Reading an antibody interface with a DUF6922 protein

The starting design is an antibody Fv that sits against its target mainly through the light chain. The target is a DUF6922 domain-containing protein from Candidatus Altarchaeales.

Starting design: VH: QVQLTESGPGLVAPSQSLSITCTVSGFSVSSSQMHWVRQPPGKGLEWLVVINRDGNTYYNSALKSRLSISKDNSKSQVFLKMNSLQTDDTAMYYCARGATLKYWGQGTTLTVSS VL: DIELTQSPATLSVTPGDSVSLSCRASQSIVNSLHWYQQKSHESPRLLIKYDYIRESGIPSRFSGSGSGTDFTLSINSVETEDFGMYFCQQTQTELLTFGGGTKLEIK

Target sequence: MKQRAKGNLPEDFRKYFWDCEFDELIMEKYPKFIAERILCFGNIKEIKWLLTKLNKDMFLKISTTSRRLDERTKNFWKIYFQNE

Modelled complex:
């Protein structure tokens, strides 16, 4: 039996988590941290994946208020969700 | 369960070389990031070097020409070598494990003195 | 290399006070600023990782905040076991650096 801590992010996302134990990184345990890394460094593919895995209210809160995101990025998501 | 123990020569003359060993248990060296960090007496922490899971190494820019890191997976050991020692290399030397330096050894003191 | 500047160098307080320790970075840091405590004659102990995540087993009176180049470690109601050195450290690049430290001492 291997260790029970097993990561659940796609392997090609490893480059965004260079300073983490990626093989043990679980989306449900660190949703804000993972979302911030993807929103800061990822492309459209990664953000689409994030939208399929993260609660919509939590995504809205993080994408529009996180101090890790620049103001241009937060404004984009504020406008995006206003037009939903 | 995770344990790191440094061992080294204690006292070394200037211009000689240092070899310090970190012996570990409770994890696999081959699948870990391993670091060396030093602390001169009464001073702050200075990061020296890392060896990553993939074998890539990165060195403190100011000390790069004098440092090397290696590991022996079968012995569960990580090695620091430092050449051309001077008195200002006197410090506590720690090994540490993890991307965020979560696990630390107790350190081993190196004194460089004539 | 990313330089980390900690202030103040020394902070003298009475147990029960709430304090804030500053770490300023020479370049922007995103989710890669960490905080350590070091008591006399001990190895450093990880407190806060990735800007704001408290390490398992760390009391809730410790918190990390800030972003960009300005980061703060807060200790709400300092206890006697909290006196010692505090260091910030970054993993934004492969060349890790520590701040110079803040000594938290009893007034």
């Amino acid at each position: 039996m291997k260790q029970r801590a097993k990561g659940n992010l796609p392997e090609d996302f490893r480059k965004y988590f260079w300073d983490c134990e990626f093989d043990e990184l679980i989306m449900e345990k660190y949703p804000k941290f993972i979302a911030e890394r993807i929103l800061c460094f990822g492309n459209i593919k990664e953000i689409k994946w994030l939208l399929t895995k993260l609660n919509k209210d939590m995504f809205l809160k993080i994408s529009t208020t996180s101090r890790r995101l620049d103001e241009r990025t937060k404004n984009f998501w504020k406008i995006y969700f206003q037009n939903e | 369960q995770v344990q790191l123990t440094e061992s080294g020569p204690g006292l070394v003359a200037p211009s000689q070389s240092l070899s310090i060993t970190c012996t570990v248990s409770g994890f696999s060296v081959s699948s870990s990031q391993m670091h060396w960090v030093r602390q001169p007496p009464g001073k702050g922490l200075e990061w020296l070097v890392v060896i990553n899971r993939d074998g890539n190494t990165y060195y403190n820019s100011a000390l790069k020409s004098r440092l090397s890191i290696s590991k022996d997976n079968s012995k569960s050991q990580v090695f620091l070598k430092m050449n051309s020692l001077q008195t200002d290399d006197t410090a506590m030397y720690y090994c540490a494990r993890g991307a965020t330096l979560k696990y630390w050894g107790q350190g081993t003191t190196l004194t460089v003195s004539s | 290399d990313i330089e980390l500047t900690q202030s103040p160098a020394t902070l003298s307080v009475t147990p029960g006070d709430s304090v804030s320790l500053s770490c300023r970075a020479s370049q922007s840091i995103v989710n890669s600023l960490h905080w350590y405590q070091q008591k006399s004659h001990e190895s450093p102990r990880l407190l806060i990782k990735y800007d704001y995540i408290r390490e398992s087993g760390i009391p809730s009176r410790f918190s990390g905040s800030g972003s960009g180049t300005d980061f703060t470690l807060s200790i709400n109601s300092v206890e006697t076991e909290d006196f010692g050195m505090y260091f910030c450290q970054q993993t934004q690049t492969e060349l890790l650096t520590f701040g110079g430290g803040t000594k938290l001492e009893i007034k």

All structures and binding effects here come from computer modelling, not measurement. Numbering is sequential along each chain; H: and L: mark the binder's heavy and light chains, and target residues have no prefix.

Light-chain loops CDR-L1 and CDR-L2 lie against the target's helical residues K32, F33, E36, R37, C40 and F41. L:Y50, L:T91 and H:A99 meet the target loop around D19, while L:D51 forms a salt bridge with R68 in another loop.

The first candidate is L:V30I, where the CDR-L1 valine rests against C40, F41 and R68. What does one more carbon do?

Prediction: It is expected to help, and becomes the running best. Isoleucine keeps the same partners and probably fills this largely nonpolar patch more fully.

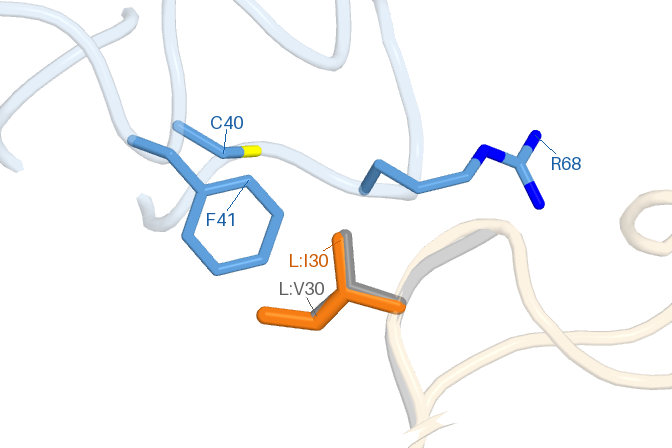
L:V30I with C40, F41 and R68; the old side chain is gray, the new one orange and target residues blue. Only one of the repeated predictions is pictured each time, with dashes for its possible hydrogen bonds; the text counts only contacts that most of the models share.

In CDR-L2, L:Y50 lies against D19, C20 and F33 and hydrogen-bonds to the D19 backbone. How does L:Y50K fare?

Prediction: It comes out far behind, with no reliable pose. A flexible, charged chain may be a poor replacement for a flat ring, even beside an aspartate.

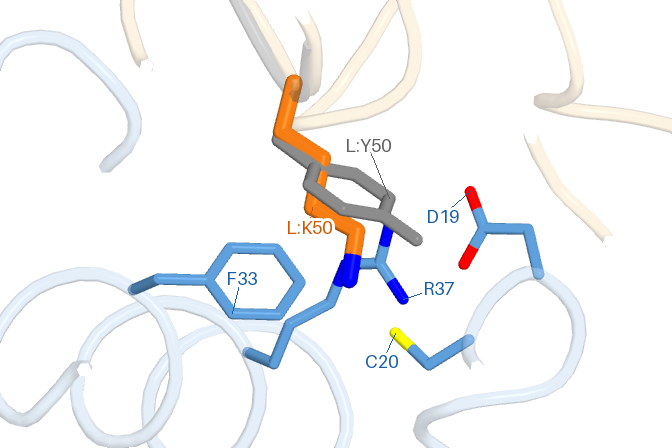
L:Y50K, overlaid on the earlier pose, with D19, C20, F33 and R37.

L:S32 in CDR-L1 only grazes D19 and R37. What happens with the larger side chain of L:S32Y?

Prediction: The complex is greatly destabilized in the model, and the binder cannot be placed with confidence. Perhaps there is no room for a ring.

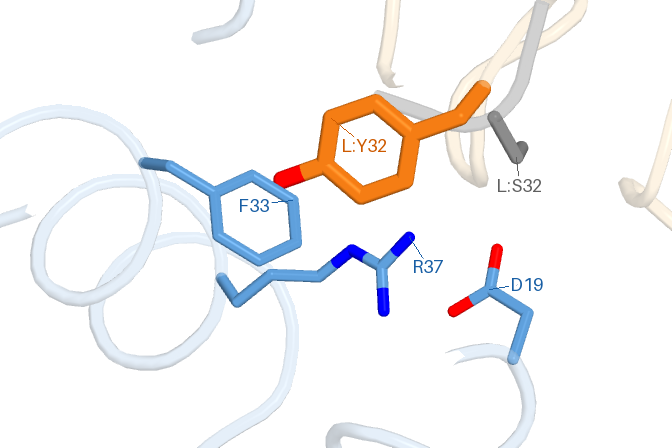
L:S32Y, overlaid on the earlier pose, with D19, F33 and R37.

What about L:Y50L, which trades the ring beside D19, C20 and F33 for a branched hydrocarbon?

Prediction: A much weaker binder is expected, and its pose is uncertain. Hydrophobicity alone seems insufficient here.

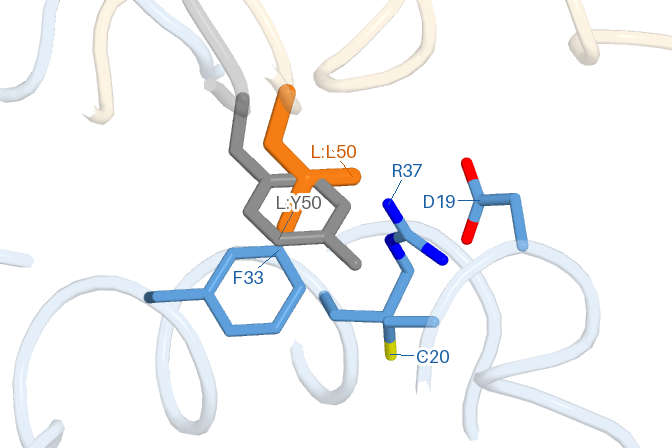
L:Y50L with D19, C20, F33 and R37.

L:Y52 in CDR-L2 contacts K32, E36 and R68, hydrogen-bonding to E36 and the F33 backbone. Does L:Y52K suit these neighbours?

Prediction: It is expected to hurt badly, and no dependable pose emerges. Lysine could pair with E36, but it gives up the ring and may be repelled by K32 and R68.

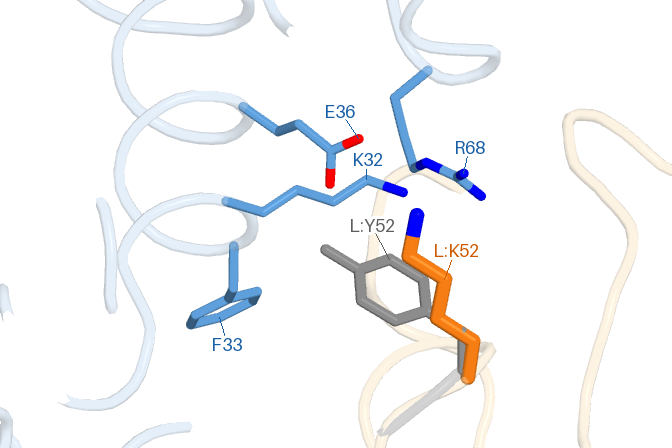
L:Y52K, overlaid on the earlier pose, with K32, F33, E36 and R68.

L:Q92 in CDR-L3 just brushes W18 and F41. What follows from L:Q92F?

Prediction: The candidate is predicted to bind more tightly and becomes the running best. Contact remains marginal and does not explain the gain, though phenylalanine may suit the aromatic surroundings.

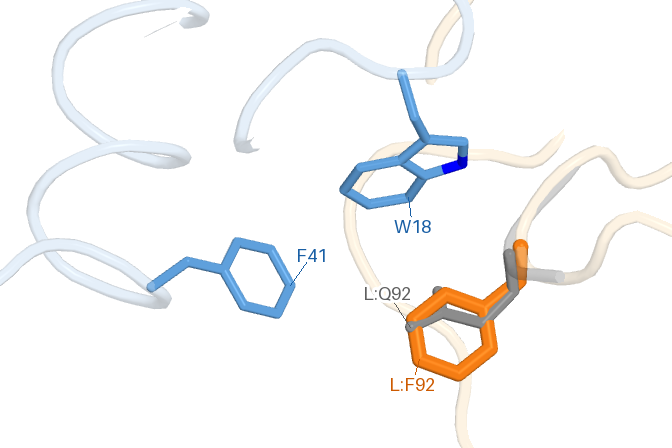
L:Q92F with W18 and F41.

L:Y50W/L:F92Y enlarges the ring against D19, C20 and F33 and adds a hydroxyl near W18 and F41. How does the pair compare?

Prediction: It falls far behind, without a trustworthy pose. Tryptophan may be too bulky, but the two effects cannot be separated.

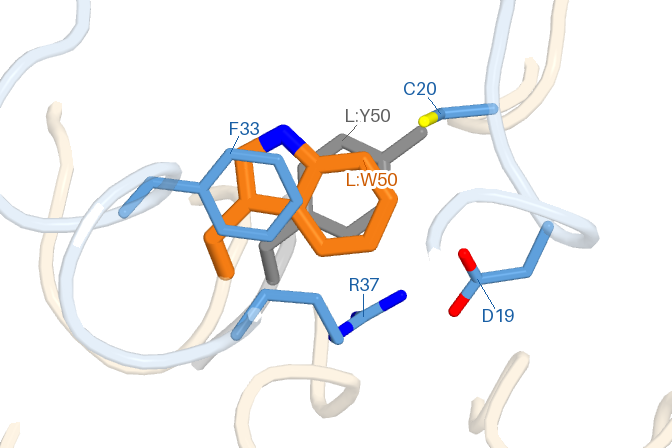
L:Y50W with D19, C20, F33 and R37.

H:T100 in CDR-H3 scarcely reaches D19, and framework residue L:K49 is similarly placed beside Y30. What if both turn hydrophobic, in H:T100I/L:K49F?

Prediction: Weaker binding is expected. L:F49 now rests on Y30 and L:F92 on W18, while H:I100 stays at the fringe of D19. These added contacts leave the loss unexplained.

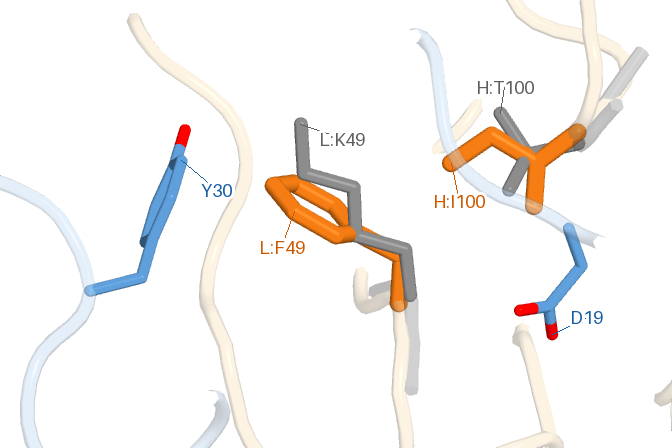
H:T100I/L:K49F with D19 and Y30.

L:N31 in CDR-L1 nestles among F33, R37 and R68, hydrogen-bonding to E36 and, through its backbone, to R37. What does L:N31M do?

Prediction: It is predicted to destabilize the complex severely, leaving the pose unresolved. Methionine may be too long for this spot.

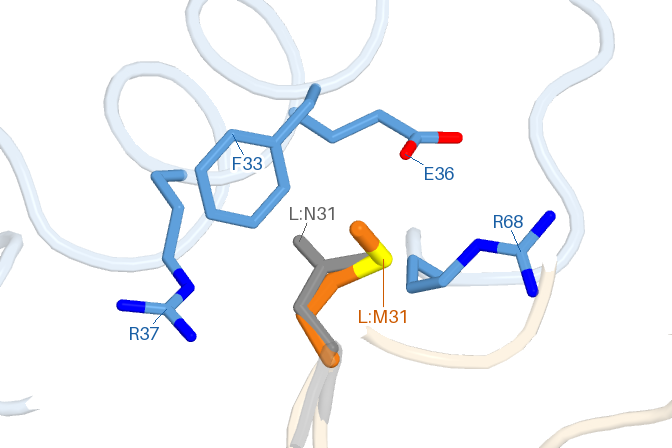
L:N31M, overlaid on the earlier pose, with F33, E36, R37 and R68.

L:H34K/L:Y52F replaces a CDR-L1 histidine that skims D19 and removes the hydroxyl that bonds to E36 and the F33 backbone. Which way does this go?

Prediction: The pair comes out far behind, with no credible pose. Lost hydrogen bonds, a poorly accommodated lysine or both could be responsible.

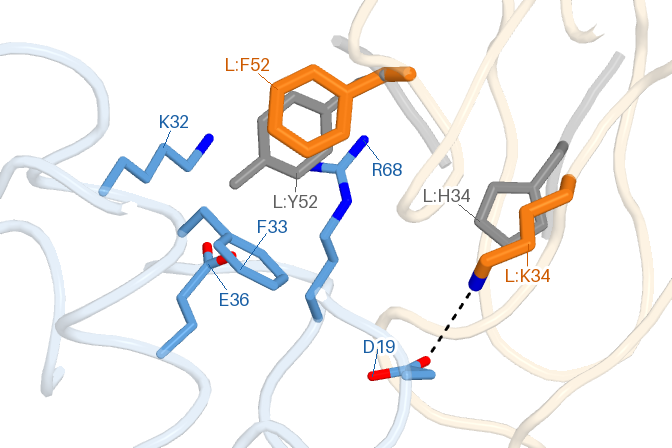
L:H34K/L:Y52F with D19, K32, F33, E36 and R68.

H:R53 in CDR-H2 sits near another positive charge, R14. What comes of H:R53W/L:Y50W, which removes that pairing and enlarges the ring on D19, C20 and F33?

Prediction: Binding is expected to be much weaker, and the placement is uncertain. Both candidates with L:Y50W fare poorly, which casts suspicion on it without isolating it.

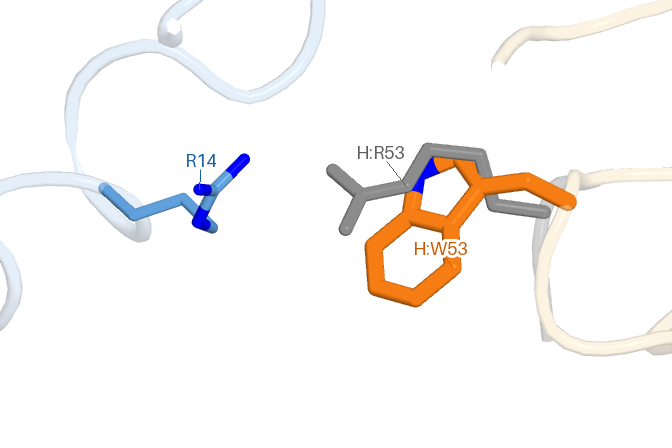
H:R53W, overlaid on the earlier pose, with R14.

L:I30 touches C40, F41 and R68. What is the effect of moving its branch point, with L:I30L?

Prediction: It is expected to hurt greatly. Leucine contacts R37 and F41 but leaves C40 and R68. Nearby bonds rearrange: L:N31 loses E36 and bonds differently to R37, while L:S32 gains a bond to D19. H:A99 trades D19 for E21. Since the two side chains are isomers, shape is the likely cause.

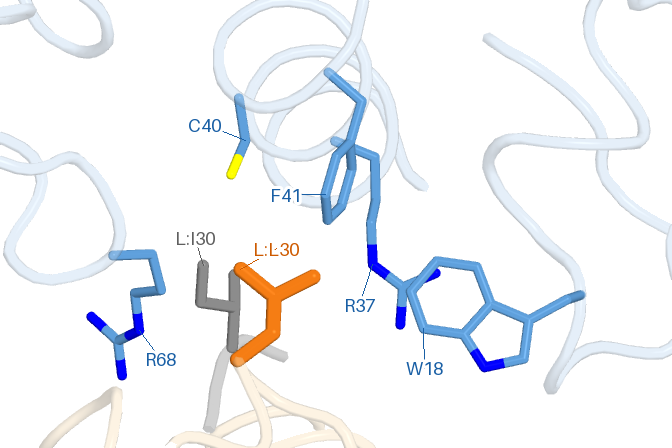
L:I30L with W18, R37, C40, F41 and R68.

L:Y50R/L:F92L replaces two rings, one against D19, C20 and F33, the other at the edge of W18 and F41. How do arginine and leucine serve?

Prediction: A far weaker binder is expected, with no settled pose. The result echoes L:Y50K, although L:F92L may contribute.

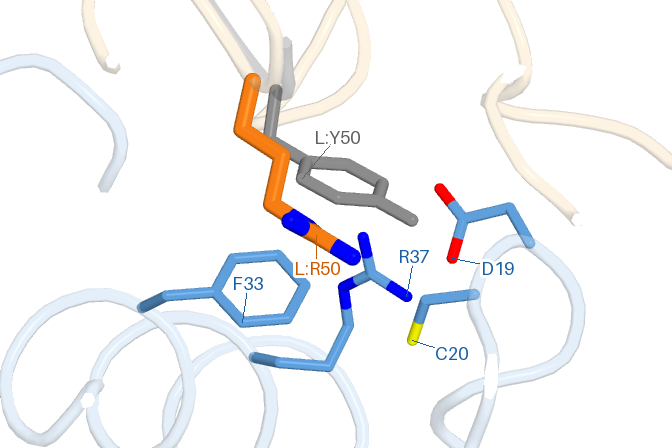
L:Y50R with D19, C20, F33 and R37.

H:A99 in CDR-H3 sits on D19 and C20, and L:N31 among F33, E36, R37 and R68. What if both gain rings, in H:A99H/L:N31F?

Prediction: The modelled complex is strongly destabilized and its geometry unreliable. Crowding at either position is plausible.

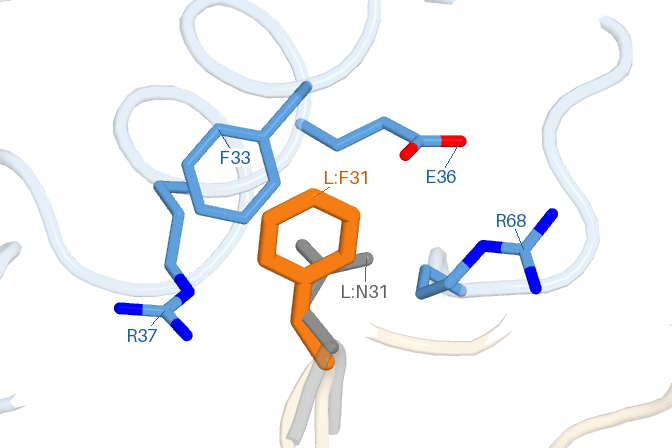
L:N31F, overlaid on the earlier pose, with F33, E36, R37 and R68.

L:N31S/L:Y50H shortens the residue bonded to E36 and shrinks the ring bonded to the D19 backbone. Where does this candidate land?

Prediction: It comes out ahead and becomes the running best. L:S31 keeps F33, R37 and its backbone bond to R37, but loses E36 and R68. L:H50 still lies on D19 and F33, without the hydrogen bond or the C20 contact. The contacts alone do not explain the gain; a small polar residue and a compact ring may fit together more easily, and neither can take sole credit.

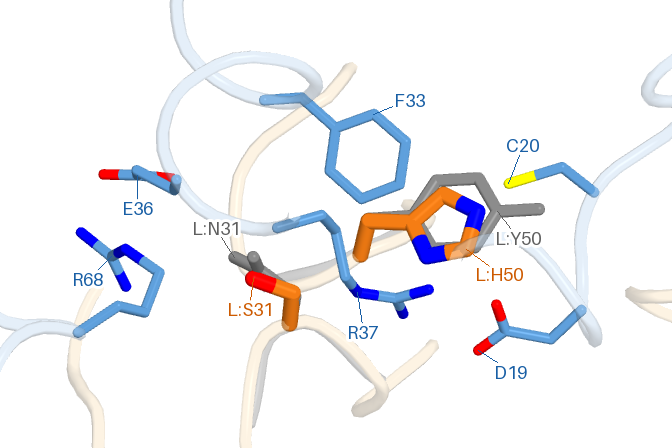
L:N31S/L:Y50H with D19, C20, F33, E36, R37 and R68.

H:G98 in CDR-H3 hardly meets E21, while the L:Y52 hydroxyl bonds to E36 and the F33 backbone. What is the balance for H:G98N/L:Y52F?

Prediction: It is predicted to bind more weakly. H:N98 hydrogen-bonds to E21 and H:R97 gains a salt bridge there, but among other shifts H:R53 loses its bridge to D23. L:F52 retains only K32 and R68. The lost bonds may outweigh the new ones, though neither mutation is isolated.

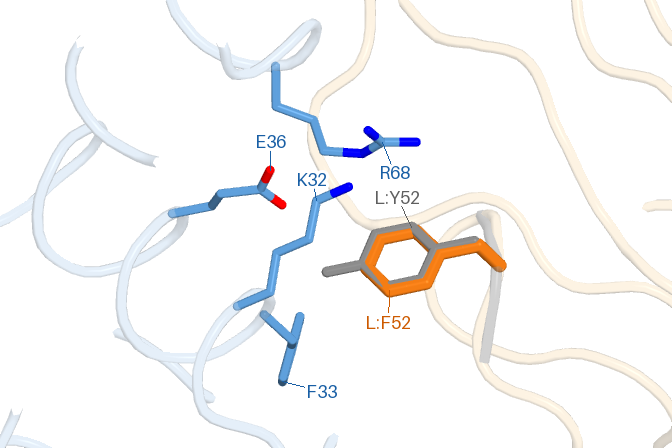
L:Y52F with K32, F33, E36 and R68.

L:D51 in CDR-L2 forms a salt bridge with R68. Arginine can also stack on aromatic rings, so how does L:D51W do?

Prediction: It ends up far behind the running best. Tryptophan does lie against R68, and L:S32 gains a bond to D19, but the salt bridge disappears, L:S31 loses R37 and L:Y52 loses K32. Lost charge pairing and added bulk probably both matter.

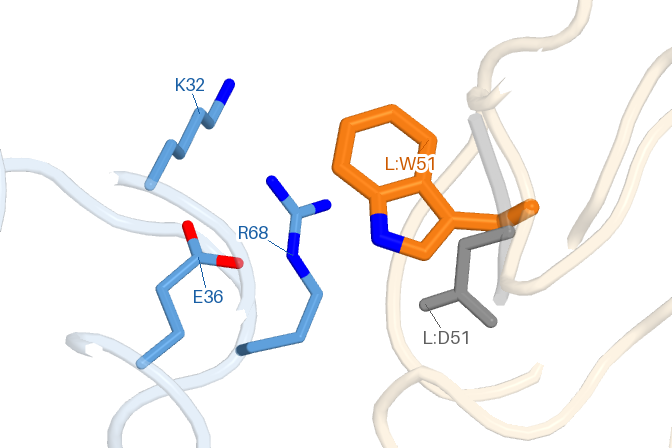
L:D51W with K32, E36 and R68.

The best design overall carries L:V30I/L:N31S/L:Y50H/L:Q92F. It is predicted to bind far more tightly than the start, with a confidently modelled interface.

Final design: VH: QVQLTESGPGLVAPSQSLSITCTVSGFSVSSSQMHWVRQPPGKGLEWLVVINRDGNTYYNSALKSRLSISKDNSKSQVFLKMNSLQTDDTAMYYCARGATLKYWGQGTTLTVSS VL: DIELTQSPATLSVTPGDSVSLSCRASQSIISSLHWYQQKSHESPRLLIKHDYIRESGIPSRFSGSGSGTDFTLSINSVETEDFGMYFCQQTFTELLTFGGGTKLEIK

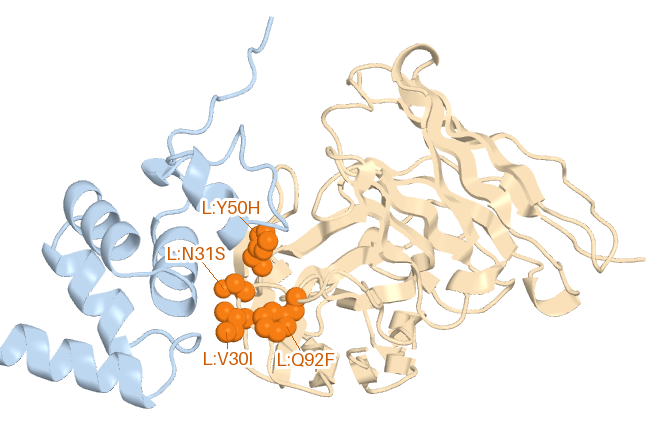
The final complex, with the target pale blue, the binder pale orange and the mutated side chains as orange spheres.

What, then, does this target want? The predictions favor a light chain fitted closely to the helical surface around F33 and the loops bearing D19 and R68. That means L:I30 against C40 and F41, small polar L:S31 together with the compact ring of L:H50, acidic L:D51 opposite R68, and L:Y52 with its hydroxyl reaching E36 and the F33 backbone. Aromatic L:F92 is favored at the rim, while L:T91 and H:A99 hold the D19 loop.

The predictions disfavor leucine at L:30, long or bulky side chains at L:31, tyrosine at L:32, lysine or leucine at L:50, tryptophan at L:51 and lysine at L:52. Shape and well-placed polar groups appear to count for more than extra contact.